# A nanobody against a CRM domain-containing protein

The starting nanobody sat across a helix and neighboring strands of its target, a CRM domain-containing protein from Methanomicrobiaceae.

Target sequence: MSRRELNKELNELKATVWIGKNGIGESTVEEIKRQIKDSGTIKIKWLRSTDVNPEDIADKTGSTLVQTRGRTMVLQKRKK

Starting nanobody: QVQLVESGGGLVQAGGSLRLSCAASGSIDSIVLMGWYRQAPGKERELVAAIISGIDKLYYADSVKGRFTISRDNAKNTVYLQMNSLKPEDTAVYYCAAINLLLNKDYWGQGTQVTVSS

In silico complex, binder last:
Amino acid sequence: MSRRELNKELNELKATVWIGKNGIGESTVEEIKRQIKDSGTIKIKWLRSTDVNPEDIADKTGSTLVQTRGRTMVLQKRKK
Amino acid sequence: QVQLVESGGGLVQAGGSLRLSCAASGSIDSIVLMGWYRQAPGKERELVAAIISGIDKLYYADSVKGRFTISRDNAKNTVYLQMNSLKPEDTAVYYCAAINLLLNKDYWGQGTQVTVSS
């Protein structure tokens, strides 16, 4: 399996969190934490007008950043 | 830097079993795939089994389905390949592999020999 094929697998995930004009607030951080606890892996998408730092979101939610693509990121439950 | 350390290879009679282990250490946080490849002399390296982290997706080569089981111990960052009902055709060097998508890097172990005698 190549990295390209692996990226295609992750691209098939549907976004379940959208970060809009309200940005990343405490309620959004808590929702991300809940989804990661339940599902292990989530995809987040954000609007073009919104400043998002994927690494900062991973840190704030205690998760691992494993992919970024355009205005999407994939976070996973930490393995350690 | 990721190190992969394989163990568990050896010589076994047809119909026997072996369990391979691959322990990962170093900067392993963003590893998305861990799995096993094998290469017999004169043949190309082929995928045997893999785990894609977080989406609970497992892959097996058709030739090993029903006989081999891949599993992971997250506490030890170790992936196992349980090989049952071994055949002479399974004779190969088995390599552990790991993929980090963010860094665009593949990591490989040095390989462990599995020899299945008739």
């Amino acid at each position: 399996m190549s990295r390209r094929e692996l990226n295609k697998e992750l691209n098939e995930l549907k976004a379940t969190v959208w970060i809009g004009k309200n940005g990343i607030g405490e309620s959004t951080v808590e929702e991300i934490k809940r989804q990661i606890k339940d599902s292990g892996t989530i995809k987040i998408k954000w609007l073009r007008s919104t400043d998002v730092n994927p690494e900062d979101i991973a840190d704030k939610t205690g998760s691992t950043l494993v992919q970024t693509r355009g205005r999407t990121m994939v976070l996973q439950k930490r393995k350690k | 830097q990721v190190q992969l350390v394989e163990s568990g290879g050896g010589l076994v009679q047809a119909g026997g079993s072996l369990r391979l282990s691959c322990a990962a250490s170093g900067s392993i946080d963003s590893i998305v795939l861990m799995g096993w490849y094998r290469q017999a002399p004169g043949k190309e390296r082929e995928l045997v089994a893999a785990i894609i982290s977080g989406i609970d997706k497992l892959y097996y080569a058709d030739s090993v389905k029903g006989r081999f089981t891949i599993s992971r111990d997250n506490a030890k960052n170790t992936v196992y390949l349980q090989m049952n009902s071994l055949k002479p055709e399974d004779t190969a060097v088995y390599y552990c592999a790991a993929i980090n998508l963010l860094l665009n890097k593949d990591y490989w172990g040095q390989g462990t020999q599995v020899t299945v005698s008739s």

Both chains are numbered sequentially, without antibody-specific numbering. CDR3 lay against the target's helical Arg3, Leu6, Asn7 and Leu10. CDR2 reached target Glu9, Leu13, Thr41 and Gln76, while CDR1 spanned the target's Met1, Leu65, Val66 and Lys79.

All structures and effects were computed rather than measured, by comparing predicted interfaces. Each trial mutated the best nanobody so far, called the parent sequence.

## The loops along the helix and strands

In trial 1, Ile31Leu + Ile99Gln was predicted to destabilize the complex. Ile31 in CDR1 had made a backbone hydrogen bond to target Lys79, and Ile99 in CDR3 had rested against target Arg3 and Leu6. The variant could not be placed reliably. Polar glutamine may suit that leucine poorly, but either mutation could have been responsible, and both were dropped.

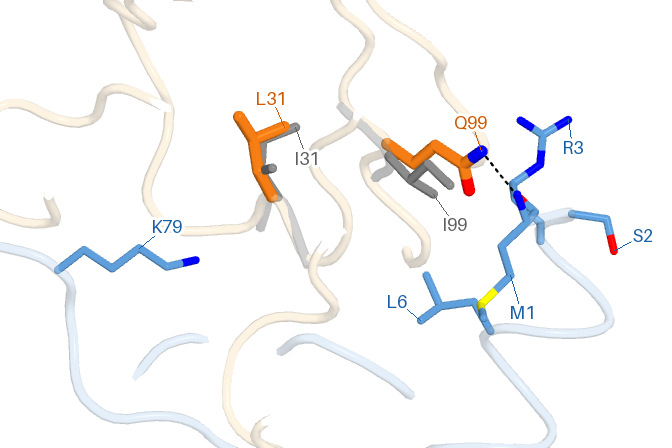
Ile31Leu + Ile99Gln near target Arg3, Leu6 and Lys79, with old side chains gray, new ones orange and target residues blue. Only one of the repeated predictions is pictured each time, with dashes for its possible hydrogen bonds; only those that persist from model to model count as bonds in the text.

Trial 2 introduced Ser53Ile + Asn104Arg, and predicted binding was stronger. In CDR2, Ile53 kept serine's backbone hydrogen bond to target Gln76 and added contact with target Lys79, whose long hydrocarbon stem can accommodate a nonpolar neighbor. Arg104 in CDR3 lay against target Arg3, as asparagine had. The pair entered the parent sequence, their separate contributions unknown.

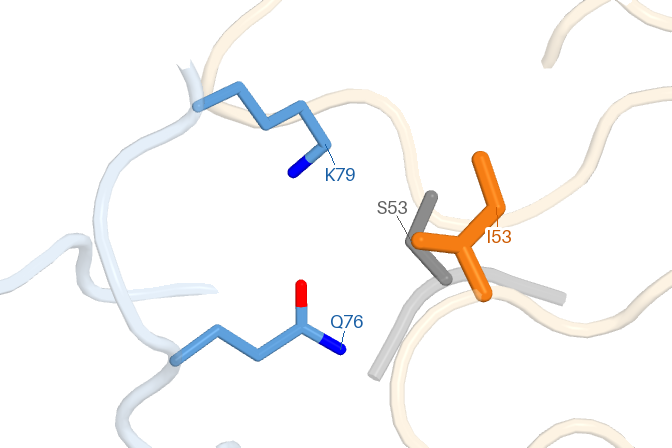
Ser53Ile beside target Gln76 and Lys79.

With Ser30Arg + Ile55Leu in trial 3, predicted affinity increased. Ser30 in CDR1 had only grazed the target, whereas arginine formed a salt bridge with target Glu55, contacted Thr64 and hydrogen-bonded to the Leu65 backbone. In CDR2, Leu55 extended isoleucine's contact with target Leu13 to Leu10 and Thr41. Either the charge pairing or the broader nonpolar fit could have helped, and both mutations were kept.

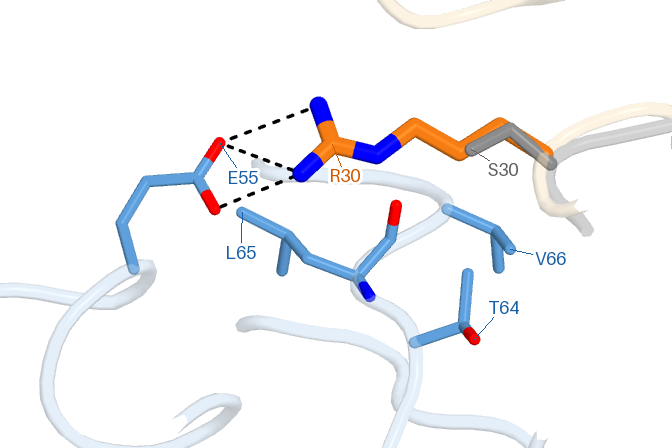
Ser30Arg with target Glu55, Thr64, Leu65 and Val66.

Tyr59Glu, in trial 4, left predicted binding essentially unchanged. This CDR2 tyrosine had touched target Met1 and hydrogen-bonded to target Glu9. Glutamate kept the first contact but replaced the bond with a nearby like charge, and CDR1 lost hydrogen bonds to target Lys79 and Leu65. The contacts do not explain why this cost so little. Tyr59 stayed.

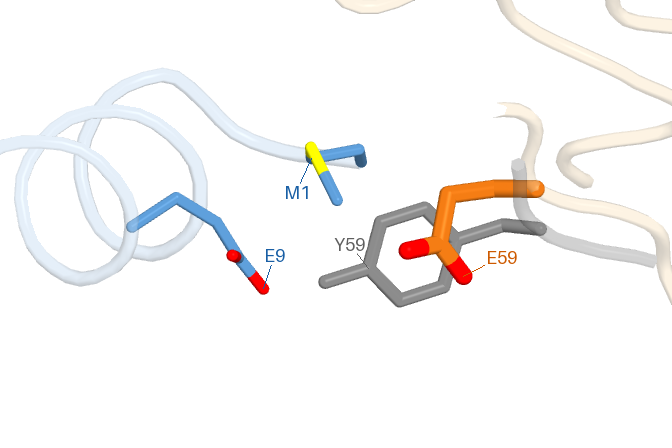
Tyr59Glu next to target Met1 and Glu9.

In trial 5, Gly54Thr was predicted to stabilize the complex. Glycine in CDR2 had offered only a backbone hydrogen bond to target Thr41. Threonine preserved it, nestled against Thr41 and hydrogen-bonded to target Gln76, although the binder's Ile53 lost its own bond there. A small side chain bearing both a methyl and a hydroxyl probably suited this partly polar strand surface. Thr54 was carried forward.

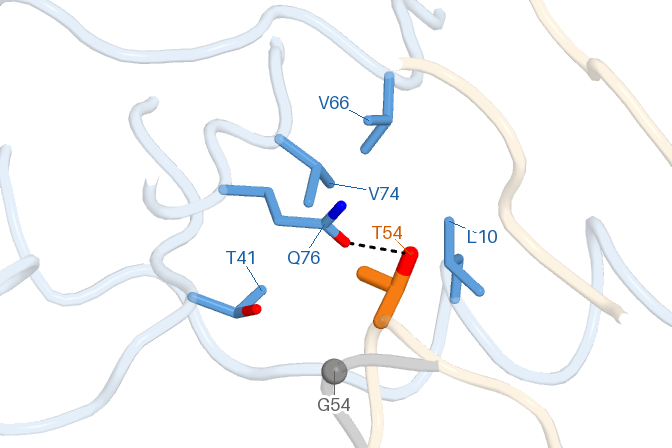
Gly54Thr among target Leu10, Thr41, Val66, Val74 and Gln76.

## CDR1 and its neighboring loops

Trial 6 combined the reversion Arg30Ser with Asn100Asp, and predicted binding was improved. Serine gave up the salt bridge to target Glu55, but the binder's Ile28 gained contact with target Lys79, while its Asp29 reached Arg78 and the Lys79 backbone. The smaller residue may have let CDR1 settle differently. Asp100 in CDR3, like asparagine, scarcely met target Arg3, though its negative charge might complement that arginine from a distance. Both joined the parent sequence.

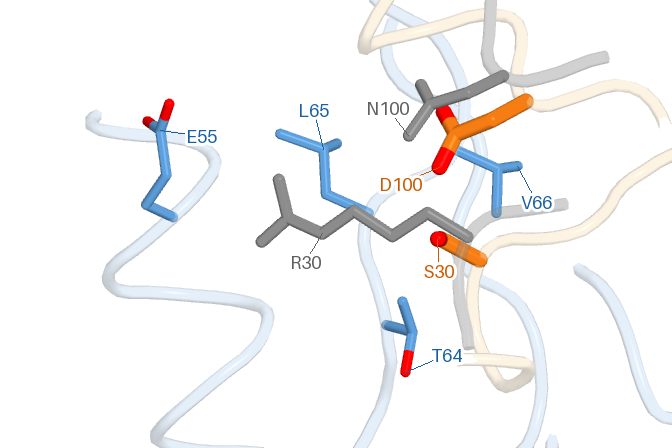
Arg30Ser + Asn100Asp, shown with target Glu55, Thr64, Leu65 and Val66.

After Ile53Trp + Thr54Gly in trial 7, predicted affinity was much lower. Tryptophan engaged target Gln76 and Lys79, which Ile53 by then only brushed. Glycine, however, lost threonine's bonds to Gln76 and its packing against target Leu10 and Thr41, and the binder's Asp29 also lost contacts. Removing threonine was a plausible cause, given trial 5, although the bulky tryptophan may have contributed. Neither was kept.

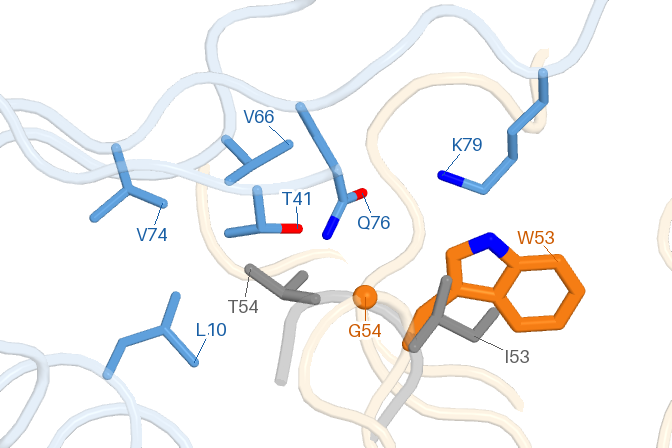
Ile53Trp + Thr54Gly with target Leu10, Thr41, Gln76 and Lys79.

Trial 8 paired Ser30Arg + Leu33Gly, and predicted binding was weaker. Arginine lay against target Thr64 and Val66 without recovering its salt bridge. Leu33 in CDR1 had covered target Met1 and Leu6, whereas glycine hardly reached Leu6, presumably leaving nonpolar surface uncovered. The parent sequence was retained.

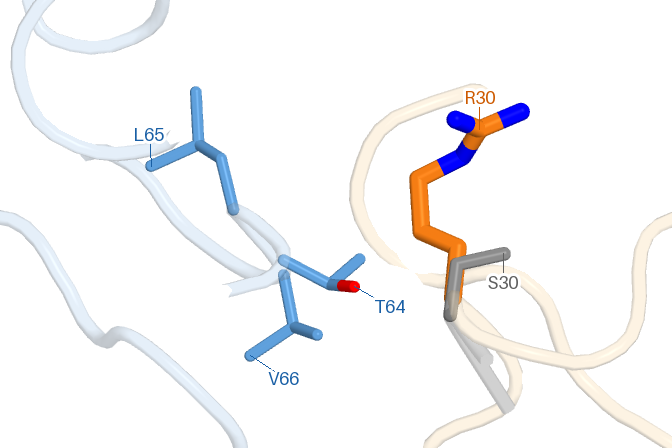
Ser30Arg beside target Thr64, Leu65 and Val66.

## The helix face and adjoining strands

Predicted affinity was about the same with Leu101Ile in trial 9. This CDR3 leucine had contacted target Arg3, Leu6 and Asn7, and isoleucine exchanged Arg3 for Leu10. The helix apparently accepted either aliphatic shape, and Leu101 remained.

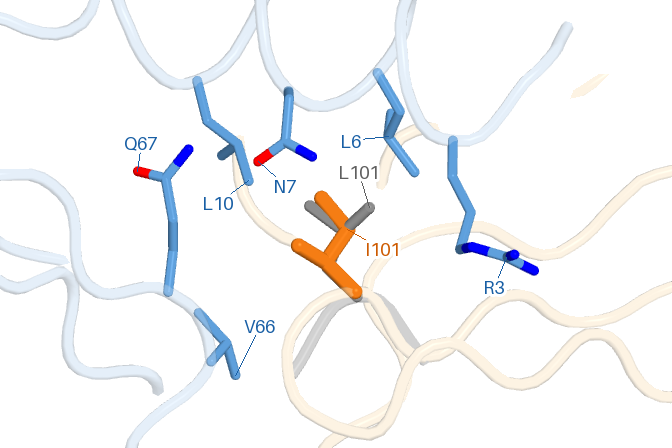
Leu101Ile against target Arg3, Leu6, Asn7 and Leu10.

In trial 10, Thr54Gly + Arg104Asn greatly reduced predicted binding. Asn104 stayed against target Arg3 and added a hydrogen bond to it. Gly54 again retained only the backbone bond to target Thr41, and the binder's Asp29 again lost target Thr64, Gln76 and Arg78. The repetition suggested that Thr54 helped position CDR1, though Arg104 may also have mattered. Both reversions were discarded.

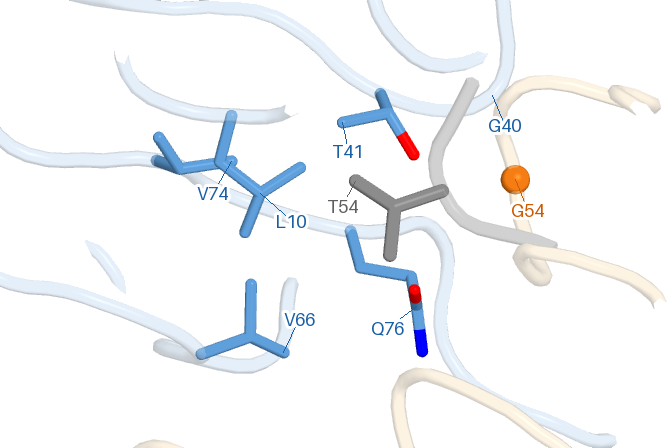
Thr54Gly near target Leu10, Thr41 and Gln76.

Ile28Val + Leu33Ile, in trial 11, was predicted to destabilize the complex severely. In CDR1, Ile28 had leaned on target Lys79, and Leu33 on target Met1 and Leu6. No dependable arrangement emerged for the variant, so contacts could not explain the result. Shortening one side chain or moving the other's branch may have spoiled a close fit, and neither change was adopted.

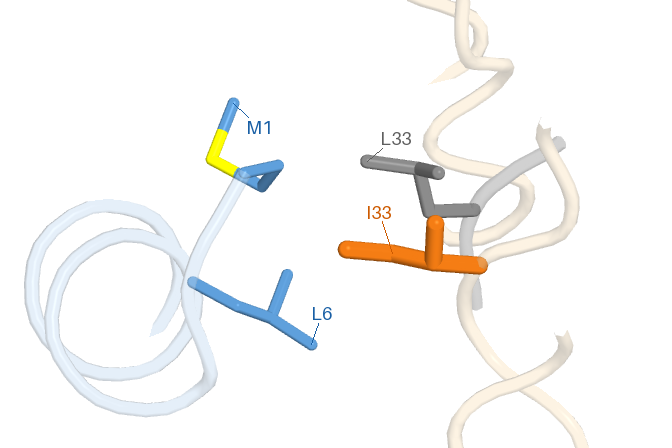
Leu33Ile beside target Met1 and Leu6.

Predicted affinity decreased sharply in trial 12 with Asp100Ser + Leu101Phe. The variant's placement was again uncertain. Serine removed a charge at the fringe of target Arg3, while phenylalanine introduced a rigid ring where leucine had fitted against target Arg3, Leu6 and Asn7. Crowding was one possible cause. The pair was rejected.

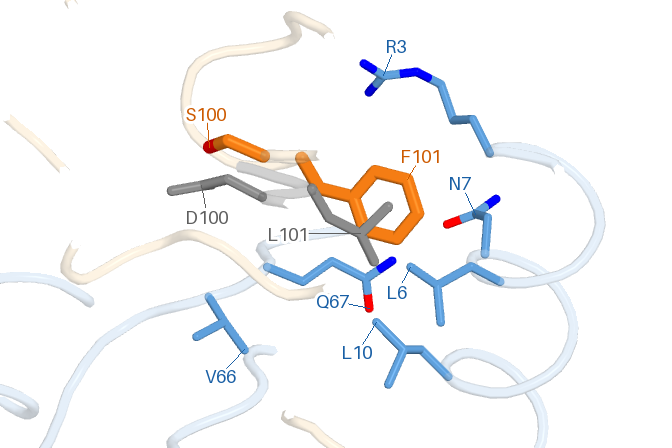
Asp100Ser + Leu101Phe near target Arg3, Leu6, Asn7 and Leu10.

Trial 13 tested Leu33Phe + Leu55Arg, and predicted binding was far weaker. Phe33 preserved contact with target Met1 and Leu6. Arg55 gained a salt bridge and a hydrogen bond to target Glu9 but abandoned Leu10 and Leu13, and CDR1 lost contacts with target Arg78 and Lys79. The new charge pair probably could not repay the lost nonpolar packing. Both leucines stayed.

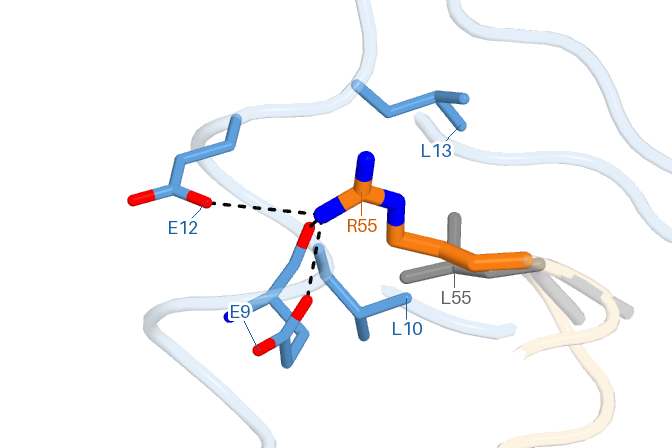
Leu55Arg with target Glu9, Leu10, Glu12 and Leu13.

For Leu33Tyr + Leu101His in trial 14, predicted affinity was far lower. Tyr33 kept leucine's partners and hydrogen-bonded to the target's Met1 backbone. His101 bonded to target Asn7 and touched Leu10 and Gln67, but left Arg3 and Leu6. Polar rings may have fitted this largely nonpolar patch poorly despite their added bonds, and neither was retained.

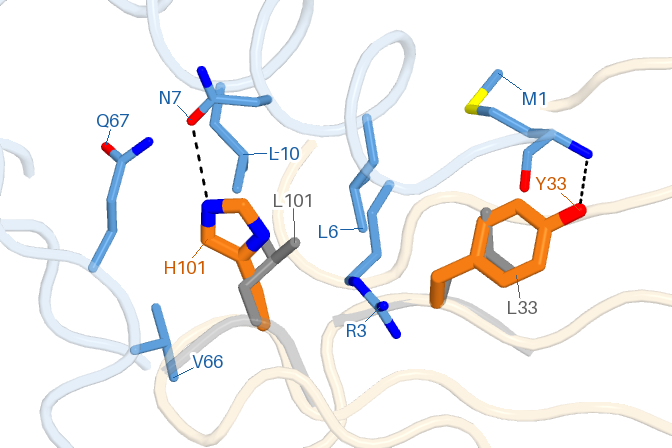
Leu33Tyr + Leu101His around target Met1, Leu6, Asn7, Leu10 and Gln67.

## Polar contacts of CDR1 and CDR2

In trial 15, Asp29Lys + Thr54Val markedly reduced predicted binding. Asp29 had contacted target Thr64 and Arg78 and hydrogen-bonded with Gln76 and Lys79. Lysine made only glancing contact, perhaps repelled by that basic segment. Valine, shaped like threonine but lacking its hydroxyl, kept target Leu10 and the Thr41 backbone bond while losing the bonds to Gln76. Either loss could have mattered, and the parent sequence stood.

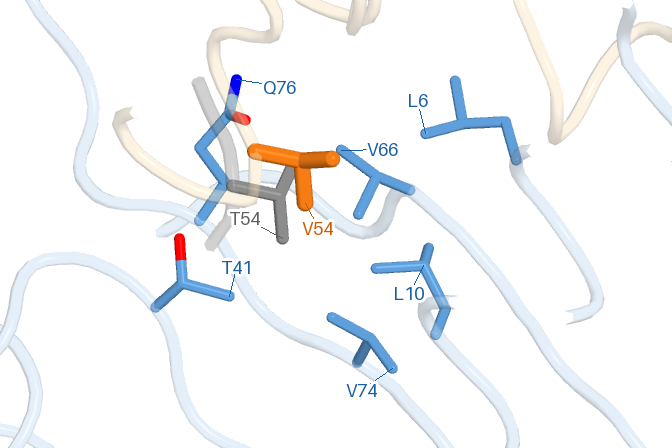
Thr54Val among target Leu10, Thr41, Val66 and Gln76.

Lys57Asn, in trial 16, was predicted to destabilize the complex strongly. The CDR2 lysine had formed a salt bridge with target Glu9, which shorter, neutral asparagine cannot reproduce. The variant had no trustworthy modelled position, consistent with that bridge acting as an anchor. Lys57 was kept.

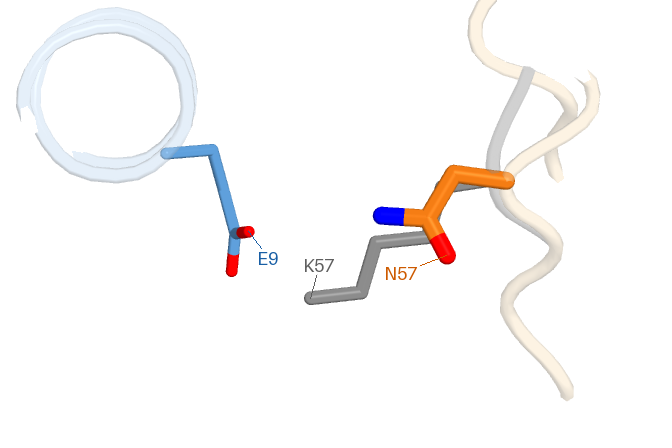
Lys57Asn near target Glu9, with the variant laid onto the parent sequence's pose.

## What the target favors

The best design came from trial 6 and carried Ser53Ile, Gly54Thr, Ile55Leu, Asn100Asp and Asn104Arg. Its interface was confidently modelled, and its predicted binding was far stronger than the starting nanobody's.

Final nanobody: QVQLVESGGGLVQAGGSLRLSCAASGSIDSIVLMGWYRQAPGKERELVAAIIITLDKLYYADSVKGRFTISRDNAKNTVYLQMNSLKPEDTAVYYCAAIDLLLRKDYWGQGTQVTVSS

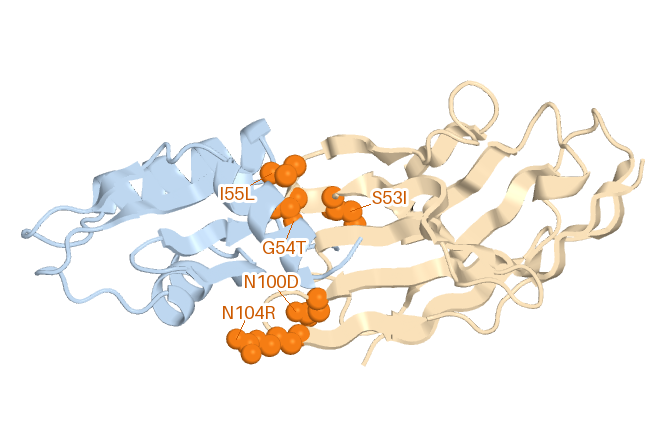
The final complex, with the target pale blue, the binder pale orange and side chains that differ from the start as orange spheres.

The predictions favored aliphatic side chains over the target's Met1, Leu6, Leu10 and Leu13, supplied by the binder's Val32, Leu33, Ile52, Leu55, Ile99 and leucine or isoleucine at 101. The clearest single-mutation evidence supported threonine at binder position 54, between target Thr41 and Gln76, and lysine at 57, opposite target Glu9. The binder's Asp29 met the basic Arg78 and Lys79 of the target, and its Asp106, never varied, paired with target Arg3. Binder position 59 tolerated glutamate, and position 30 needed no salt bridge.

The predictions disfavored removing the binder's Lys57 charge and, on evidence from paired mutations only, glycine or valine at 54, lysine at 29, arginine at 55, rings at 101 and replacements for Leu33. Extra hydrogen bonds or salt bridges did not rescue variants that gave up nonpolar contact with the target's helix.